User: What is the target, and where does the binder sit on it? These are the sequences.

Target: MTERQNEVLAVLGKLADAWNDGDAAAYASHFTEDADYVTFFGMNMPGRALIESSHRSLFEGPMKGSKLVPGSGEPKVRFVRPDVAIVVSGGGSSLSGGAKPEPGRESTLTYVLVEESGGWRVASFQNTRVSDPAAGARPNEERRTLG

Starting minibinder: NIFEELKEALKSDISNEELSAIAKEVFGMWEYFMGPNFKIISFPGGKDPEDLNVDELSEEEKEKLKKMLRSMVKFLQLLMEQYEKQQ

Here is the predicted structure of the unmutated complex.
């Protein structure tokens, strides 16, 4: 059990290492070929090839030098089958290279991992941005639409 | 298509006014997907995208900005393609 948990959590570490290196091919290699990657804004990026090409674009420009940083809590690992794990973890990215995500970049991350012949890979990933509960009390704004 | 037009313009000798207009359009599309509080990066010559002043950039900094914008356009094109498939 503990050894199996460490094997699964090691994949999260390899994902962070690849991200921190800006290595899109290495990052995508930890997903299954047909994996689903659901962004924090609700778009699915299906398949390892699209995961790789989209992250290459991010690492070449708008996310160049960014780091994946963990949340404050420990990841929660559950084996729903002997070869299927679900991980819920906090985390986010840092554009400054600091140890904490910038404000508004904190996420709760869900990973579904499957064990393949070459090891554990992510079959489904969901990035959910942490909401600021106080934002629901924002001041009223006039309607901006014209029709 | 607009993404190919933006990528080609960003490889060309364009005026500061044109580069500024393209940057505003690309950052606007980026904010639409990433949300109002998303901060992307620091640029040479500017601290945040909304503080960008192309007239204050060196030629080297403008080339870095063009490269950055092309990378953002590539990503936005991939997202739009997936968005259309999910509709």
């Amino acid at each position: 059990m503990t050894e199996r948990q460490n094997e699964v959590l090691a994949v999260l570490g390899k994902l962070a290492d690849a991200w921190n290196d800006g290595d899109a091919a290495a990052y995508a290699s930890h997903f299954t070929e047909d994996a689903d990657y659901v962004t924090f804004f609700g778009m699915n990026m299906p398949g390892r090839a699209l995961i790789e090409s989209s992250h290459r674009s991010l690492f070449e420009g708008p996310m160049k030098g960014s780091k994946l940083v963990p949340g404050s809590g420990e990841p929660k690992v559950r084996f729903v089958r002997p070869d299927v794990a679900i991980v819920v973890s906090g985390g986010g990215s840092s554009l400054s290279g600091g140890a904490k995500p910038e404000p508004g970049r904190e996420s709760t991350l869900t990973y579904v991992l499957v064990e393949e012949s070459g090891g554990w890979r992510v079959a489904s990933f969901q990035n959910t941005r942490v909401s600021d509960p106080a934002a629901g009390a924002r001041p009223n704004e006039e309607r901006r639409t014209l029709g | 298509n607009i993404f190919e037009e933006l990528k080609e313009a960003l490889k060309s000798d364009i005026s500061n006014e044109e580069l500024s207009a393209i940057a505003k359009e690309v950052f606007g599309m980026w904010e639409y997907f990433m949300g109002p509080n998303f901060k992307i990066i620091s640029f040479p010559g500017g601290k945040d995208p909304e503080d960008l002043n192309v007239d204050e950039l060196s030629e080297e900094e403008k080339e870095k900005l063009k490269k950055m914008l092309r990378s953002m356009v590539k990503f936005l094109q991939l997202l739009m393609e997936q968005y259309e498939k999910q509709q």

Advisor: The target is a DUF4440 domain-containing protein from Actinomycetes. The site spans a strand carrying M43 to P46, a helix carrying L50, S53, S54, S57, L58 and E60, and loops that include F40, F41, G61 and P62. The 87-residue binder lays its third helix along this surface, with its second helix and the following loop alongside. Every structure and every verdict on binding here comes from computation, not measurement. Each mutant is compared with the template, meaning the best design so far.

User: Does K74→L bring about stronger binding than the starting design has?

Advisor: No, predicted binding is about the same. In binder helix 3, K74 only grazes target S57 and E60. Leucine settles against S57 and binder I41 reaches target S96, but binder S71 loses its contact with E60. The swap is not kept.

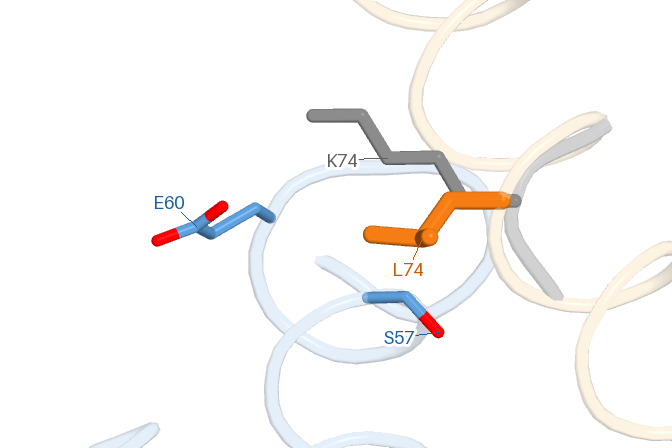
Binder K74→L near target S57 and E60, with the old side chain gray, the new one orange and the target's residues blue. In every panel, a dashed line is a polar contact in that particular model; a bond that most other predictions lack is treated as absent in the text.

User: Is Y83→R likely to hurt the interaction?

Advisor: No, it is expected to stay about the same, and the template stands. Near the end of helix 3, tyrosine and arginine both rest against target M43, which suggests that this contact does not need an aromatic ring.

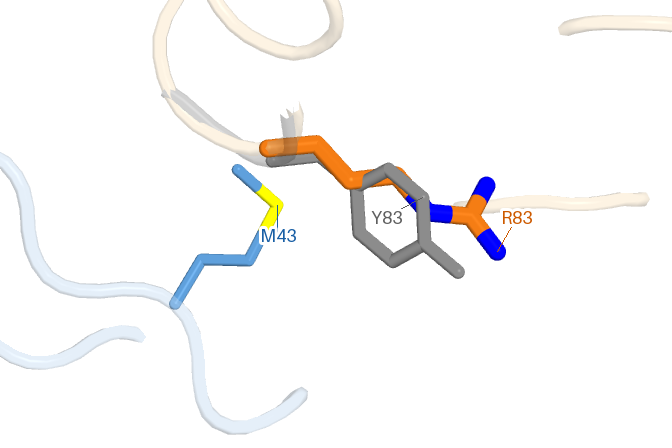
Binder Y83→R beside target M43.

User: Does S71→T leave binding intact?

Advisor: No, it severely impairs predicted binding. Binder S71, in helix 3, lies against target E60, and the mutant cannot be placed reliably on the target. Threonine's branched side chain may crowd this spot or suit the helix poorly. Serine stays.

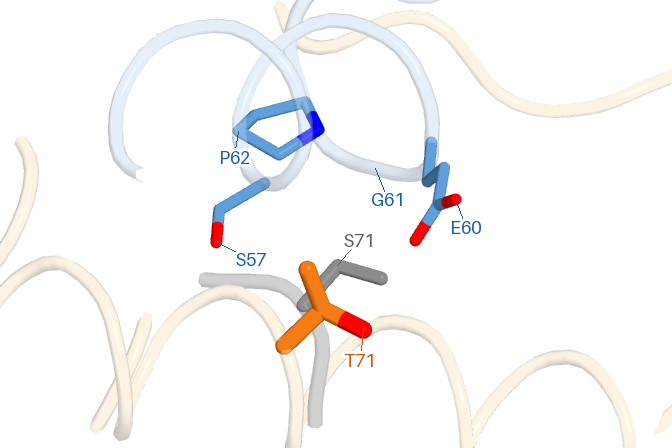
Binder S71→T with target S57, E60, G61 and P62.

User: Is binding gained or reduced with F75→L?

Advisor: Reduced, in the prediction, so F75 stays. Leucine still reaches target S54 and L58 from helix 3. Elsewhere, binder F33 meets target M43 and binder S42 hydrogen-bonds to the target G61 backbone, while binder M68 leaves target P62. The broad phenyl ring probably fits this surface better than leucine does.

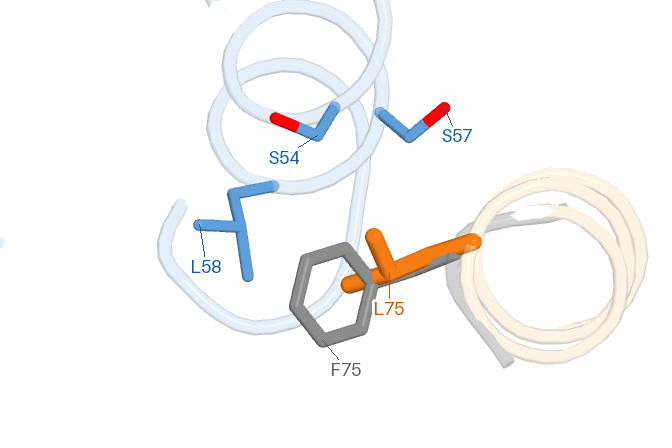
Binder F75→L with target S54, S57 and L58.

User: If we make L78→R, do we lose affinity?

Advisor: Yes, predicted affinity falls sharply. From helix 3, L78 nestles against target L50, S53 and S54, whereas the arginine mutant has no dependable bound arrangement. Burying a charge there without an acidic partner is probably costly. The swap is dropped.

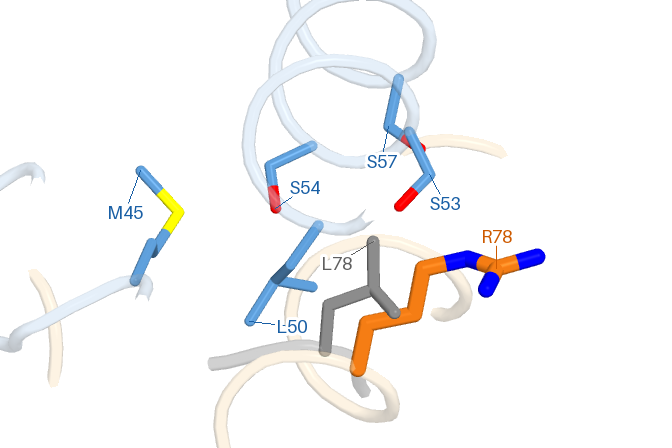
Binder L78→R with target M45, L50, S53, S54 and S57.

User: Does K74→E give stronger binding than the template?

Advisor: No, computed binding roughly matches it, and lysine stays. Glutamate brushes target S57, where lysine brushes both S57 and E60, and binder M68 loses touch with target P62. Since positive, negative and nonpolar side chains fare alike, position 74 seems peripheral.

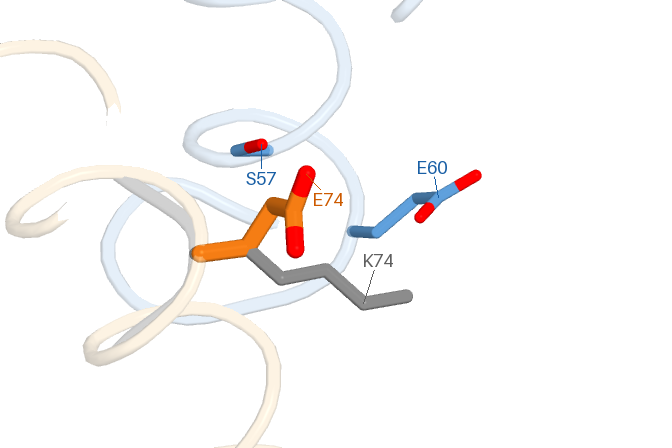
Binder K74→E near target S57 and E60.

User: Would F33→S hurt the interaction?

Advisor: No, the modelled interaction is much the same, so the template is unchanged. Either side chain only skims target F41 from helix 2, so removing the ring probably forfeits little. Binder F75 picks up target F41, while binder I40 lets go of target P62.

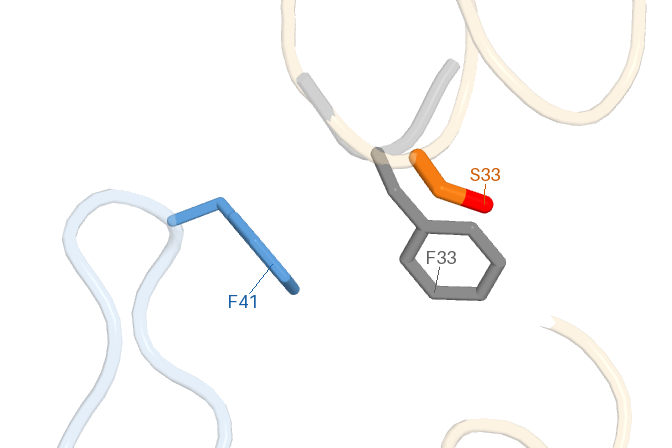
Binder F33→S near target F41.

User: Does binding survive Q82→R?

Advisor: No, it is predicted to be badly impaired. Although polar, Q82 in helix 3 tucks against target M43, M45, P46 and L50. With arginine, no trustworthy complex emerges. A longer, charged side chain plausibly fits this nonpolar patch poorly, and glutamine stays.

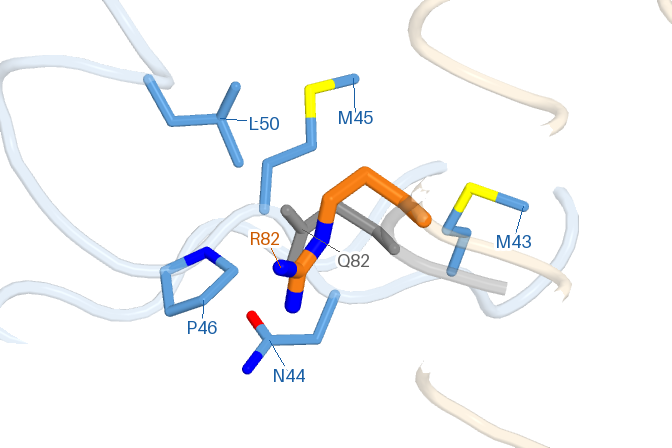
Binder Q82→R with target M43, N44, M45, P46 and L50.

User: Is binding gained or reduced with L78→M?

Advisor: Gained, according to the prediction, and this mutant becomes the template. Methionine meets the same target residues as leucine, L50, S53 and S54, so the contacts alone do not explain the gain. Its longer, flexible, nonpolar chain may mould better to the target helix.

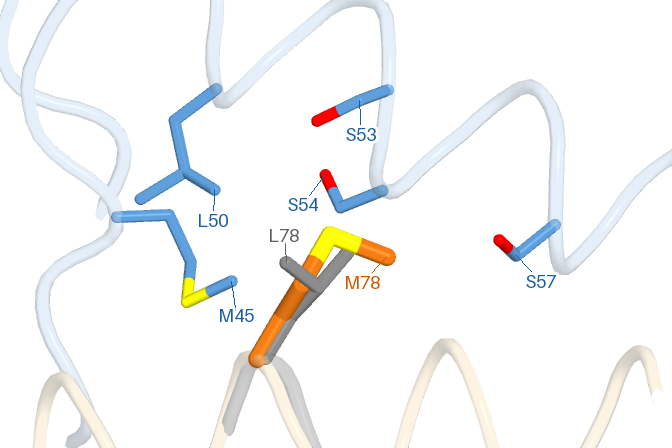
Binder L78→M with target M45, L50, S53, S54 and S57.

User: Does S42→N strengthen binding over that template?

Advisor: No, predicted binding weakens, and serine stays. In the binder loop, S42 lightly touches target G61 and K64. Asparagine adds a hydrogen bond to the K64 backbone, but binder F38 loses target F40 and binder S71 loses target E60. Those losses may outweigh the new bond.

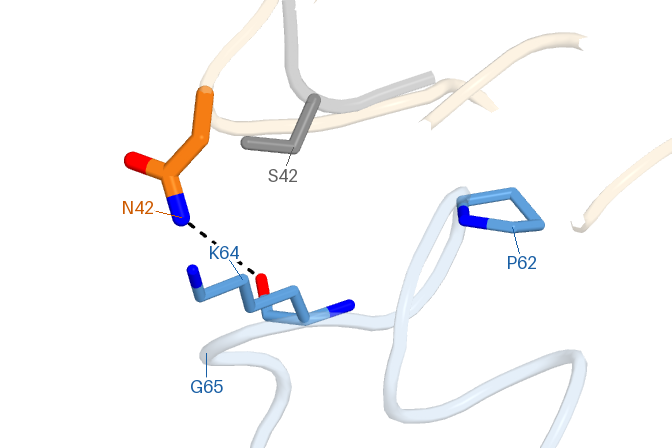
Binder S42→N with target P62, K64 and G65.

User: Are S71→L and F75→Y together likely to hurt the interaction?

Advisor: Yes, they are expected to hurt it greatly, and neither is kept. In the template, binder S71 meets target E60 and binder F75 meets target S54 and L58, but the mutant's placement is uncertain. Extra bulk at 71 or a buried hydroxyl at 75 could be responsible, and the pair cannot tell us which.

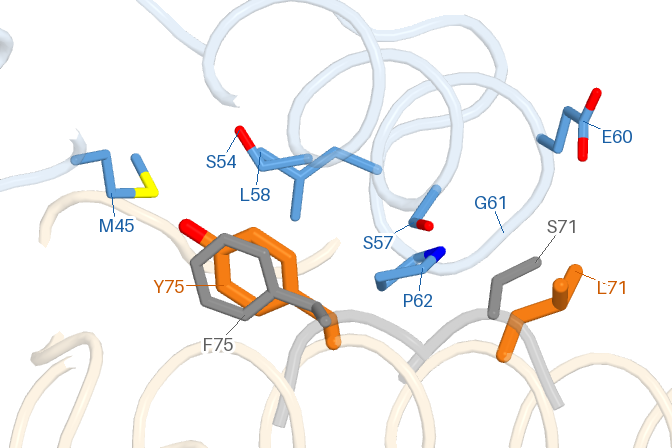
Binder S71→L and F75→Y with target M45, S54, S57, L58, E60, G61 and P62.

User: Do I41→L and Y83→H leave binding intact?

Advisor: Yes, predicted binding is essentially untouched. Binder loop residue I41 grazes target P62 and L95, whereas leucine sits against L95 and forms a hydrogen bond with P62, backbone to backbone. Histidine keeps tyrosine's contact with target M43, which binder L79 now also reaches. The added contacts bring no clear benefit, so the template stands.

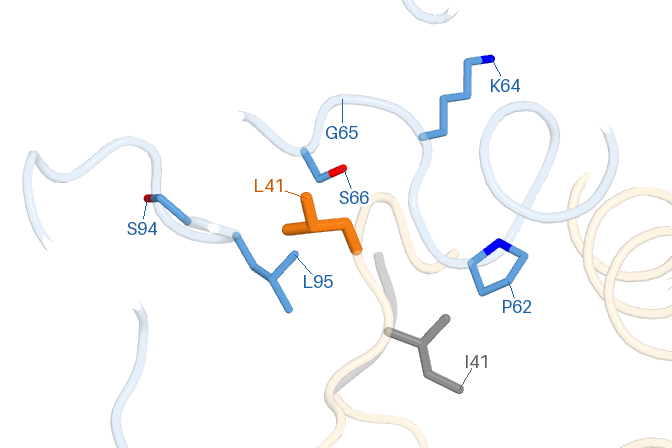
Binder I41→L with target P62, K64, G65, S66, S94 and L95.

User: If we make S42→D, do we lose affinity?

Advisor: Yes, computed affinity falls, and the swap is dropped. Serine's light touch on target G61 and K64 gives way to no lasting contact. Binder K39 gains target L95, but binder F38 leaves target F40, as it does with asparagine. A small serine may help the loop hold a favorable shape.

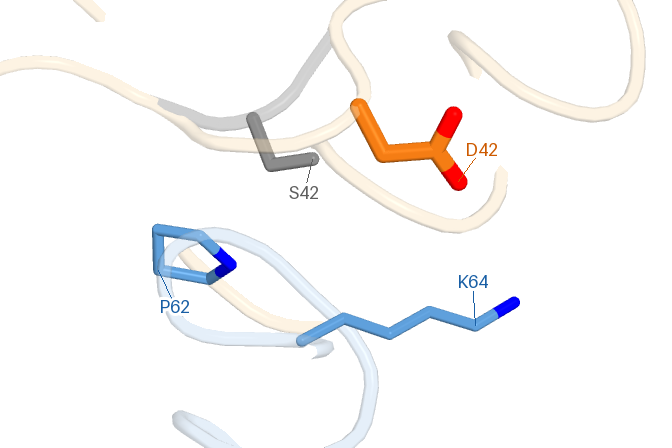
Binder S42→D near target P62 and K64.

User: Does M78→A bring about stronger binding?

Advisor: No, predicted binding weakens drastically. Methionine covers target L50, S53 and S54, while the alanine mutant finds no convincing position on the target. A lone methyl group is probably too short to fill the space, so being nonpolar seems insufficient here. M78 stays.

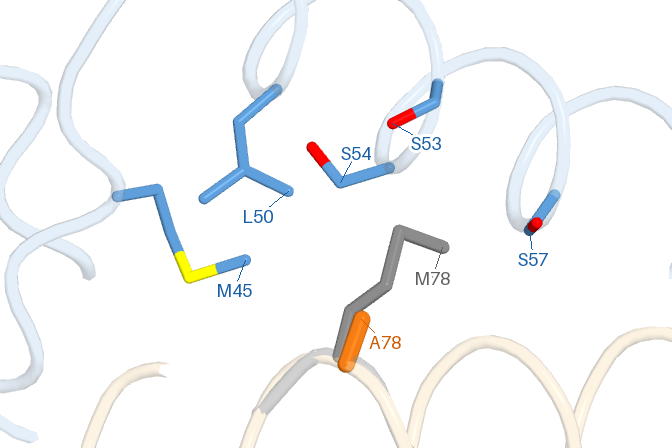
Binder M78→A, laid onto the template's pose, with target M45, L50, S53, S54 and S57.

User: Would L79→R with Q82→Y hurt the interaction?

Advisor: Yes, the predicted harm is large, and both are discarded. In helix 3, L79 lies against target F41 and M45, and Q82 against target M45, P46 and L50. How the mutant would sit is unclear. A charge among nonpolar residues or an oversized ring could each disrupt the fit, but neither swap is tested alone.

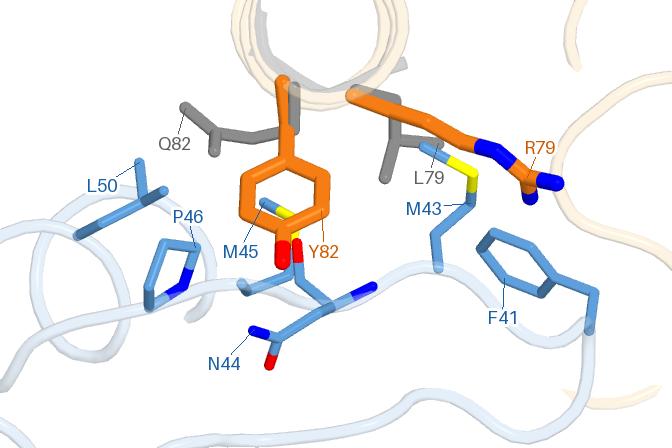
Binder L79→R and Q82→Y, laid onto the template's pose, with target F41, M43, N44, M45, P46 and L50.

User: Does N37→D leave binding intact?

Advisor: Yes, and it improves predicted binding, so D37 joins M78 in the template. Binder loop residue N37 has no persistent target contact. Aspartate forms a salt bridge with target R143 and a backbone hydrogen bond to target R105, although binder S71 loses target E60. Placing a negative charge near these arginines probably explains the gain.

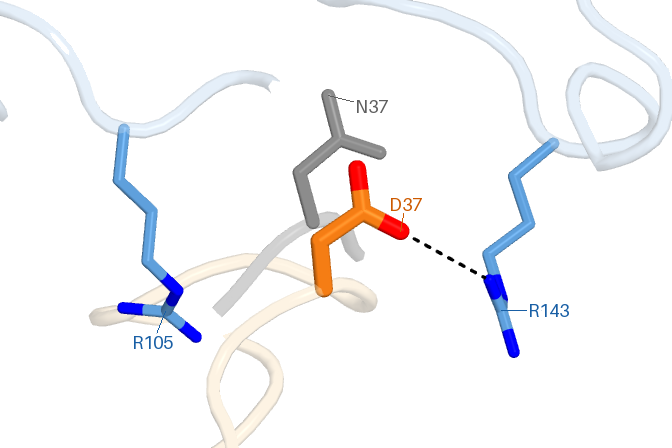
Binder N37→D with target R105 and R143.

User: Is binding gained or reduced with E50→K and M68→L?

Advisor: Gained, as modelled, and both swaps enter the template. Binder position 50, in a loop, makes no stable target contact before or after. In helix 3, leucine at 68 lies against target G61 and P62 just as methionine does, while binder F38 loses target M63. These contacts do not explain the gain, and neither swap can be credited alone.

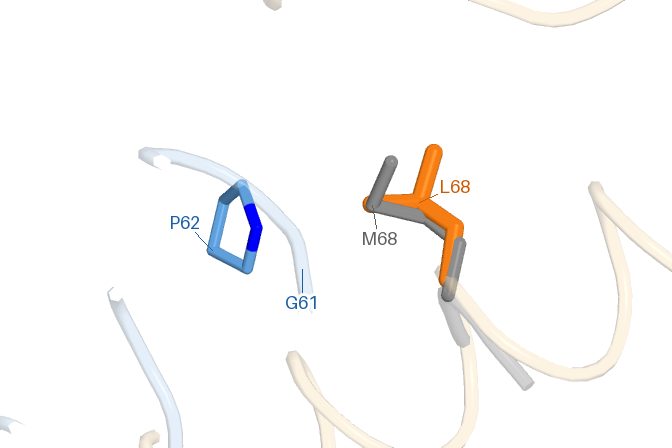
Binder M68→L beside target G61 and P62.

User: If we make F75→I, do we lose affinity?

Advisor: Yes, predicted affinity falls steeply, so F75 stays. Phenylalanine meets target S54 and L58, whereas isoleucine meets S57, L58 and P62. Binder W30 loses target L58 and binder I41 loses target G65, though binder F38 gains target F40, M63 and R105. As with leucine, a smaller aliphatic side chain seems a poor substitute for the flat ring.

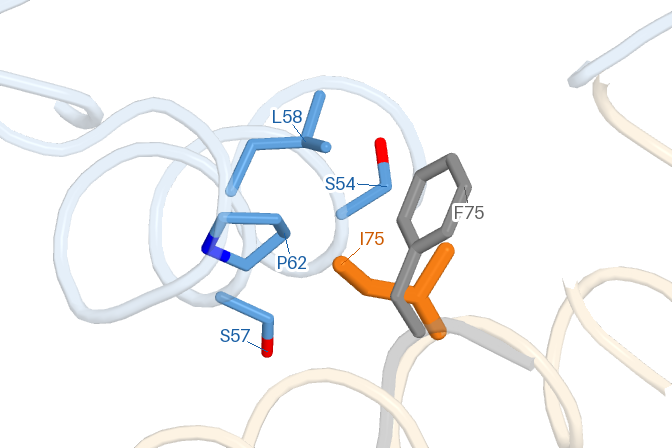
Binder F75→I with target S54, S57, L58 and P62.

User: Does S71→G give stronger binding than the template?

Advisor: No, modelled binding is far weaker, and the swap is dropped. In this template serine skims target S57, E60, G61 and P62. Glycine skims only S57 and P62, and the binder shifts on the target. Glycine may loosen the helix, and the threonine result suggests that serine's size and shape matter despite its light contacts.

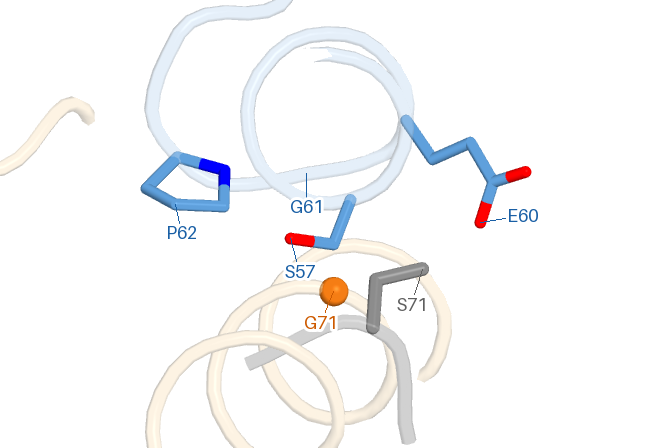
Binder S71→G with target S57, E60, G61 and P62.

User: Which design is best overall?

Advisor: The one carrying N37→D, E50→K, M68→L and L78→M. Its predicted binding is far better than the starting design's, and its interface is modelled with confidence.

Final sequence: NIFEELKEALKSDISNEELSAIAKEVFGMWEYFMGPDFKIISFPGGKDPKDLNVDELSEEEKEKLKKLLRSMVKFLQMLMEQYEKQQ

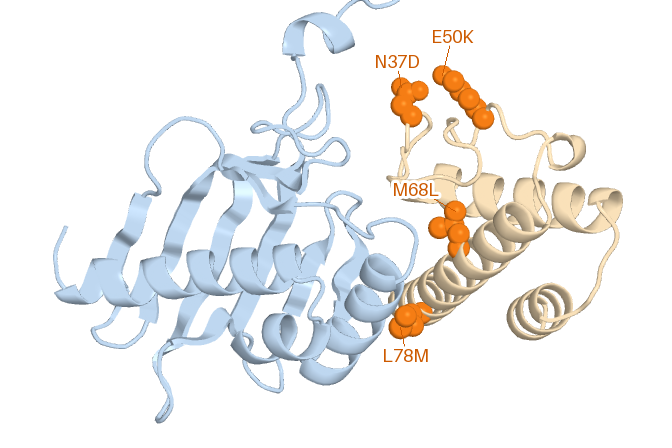
The whole final complex, with the target pale blue, the binder pale orange and the side chains that differ from the start as orange spheres.

User: What does this target want from a binder?

Advisor: The predictions favor a largely nonpolar face on binder helix 3. That means a phenyl ring at 75 against target S54 and L58, and a long nonpolar side chain at 78, methionine being the best tried, against target L50, S53 and S54. Binder L68 and M72 cover target P62, L79 covers target F41 and M45, and neutral Q82 fits against target M45, P46 and L50. Binder Q86 hydrogen-bonds to the target N44 backbone.

Binder W30, F33 and M34 in helix 2 and I40 and I41 in the loop extend the nonpolar contact. The predictions also favor serine at binder positions 42 and 71, and aspartate at 37, although its salt bridge is not among the final model's main contacts. Binder K50 and L68 are supported only as a pair, while positions 33, 41, 74 and 83 tolerate the swaps tried.

They disfavor arginine at 78 or 82, alanine at 78, leucine or isoleucine at 75, threonine or glycine at 71, and asparagine or aspartate at 42. The pairs S71→L with F75→Y and L79→R with Q82→Y are also best avoided.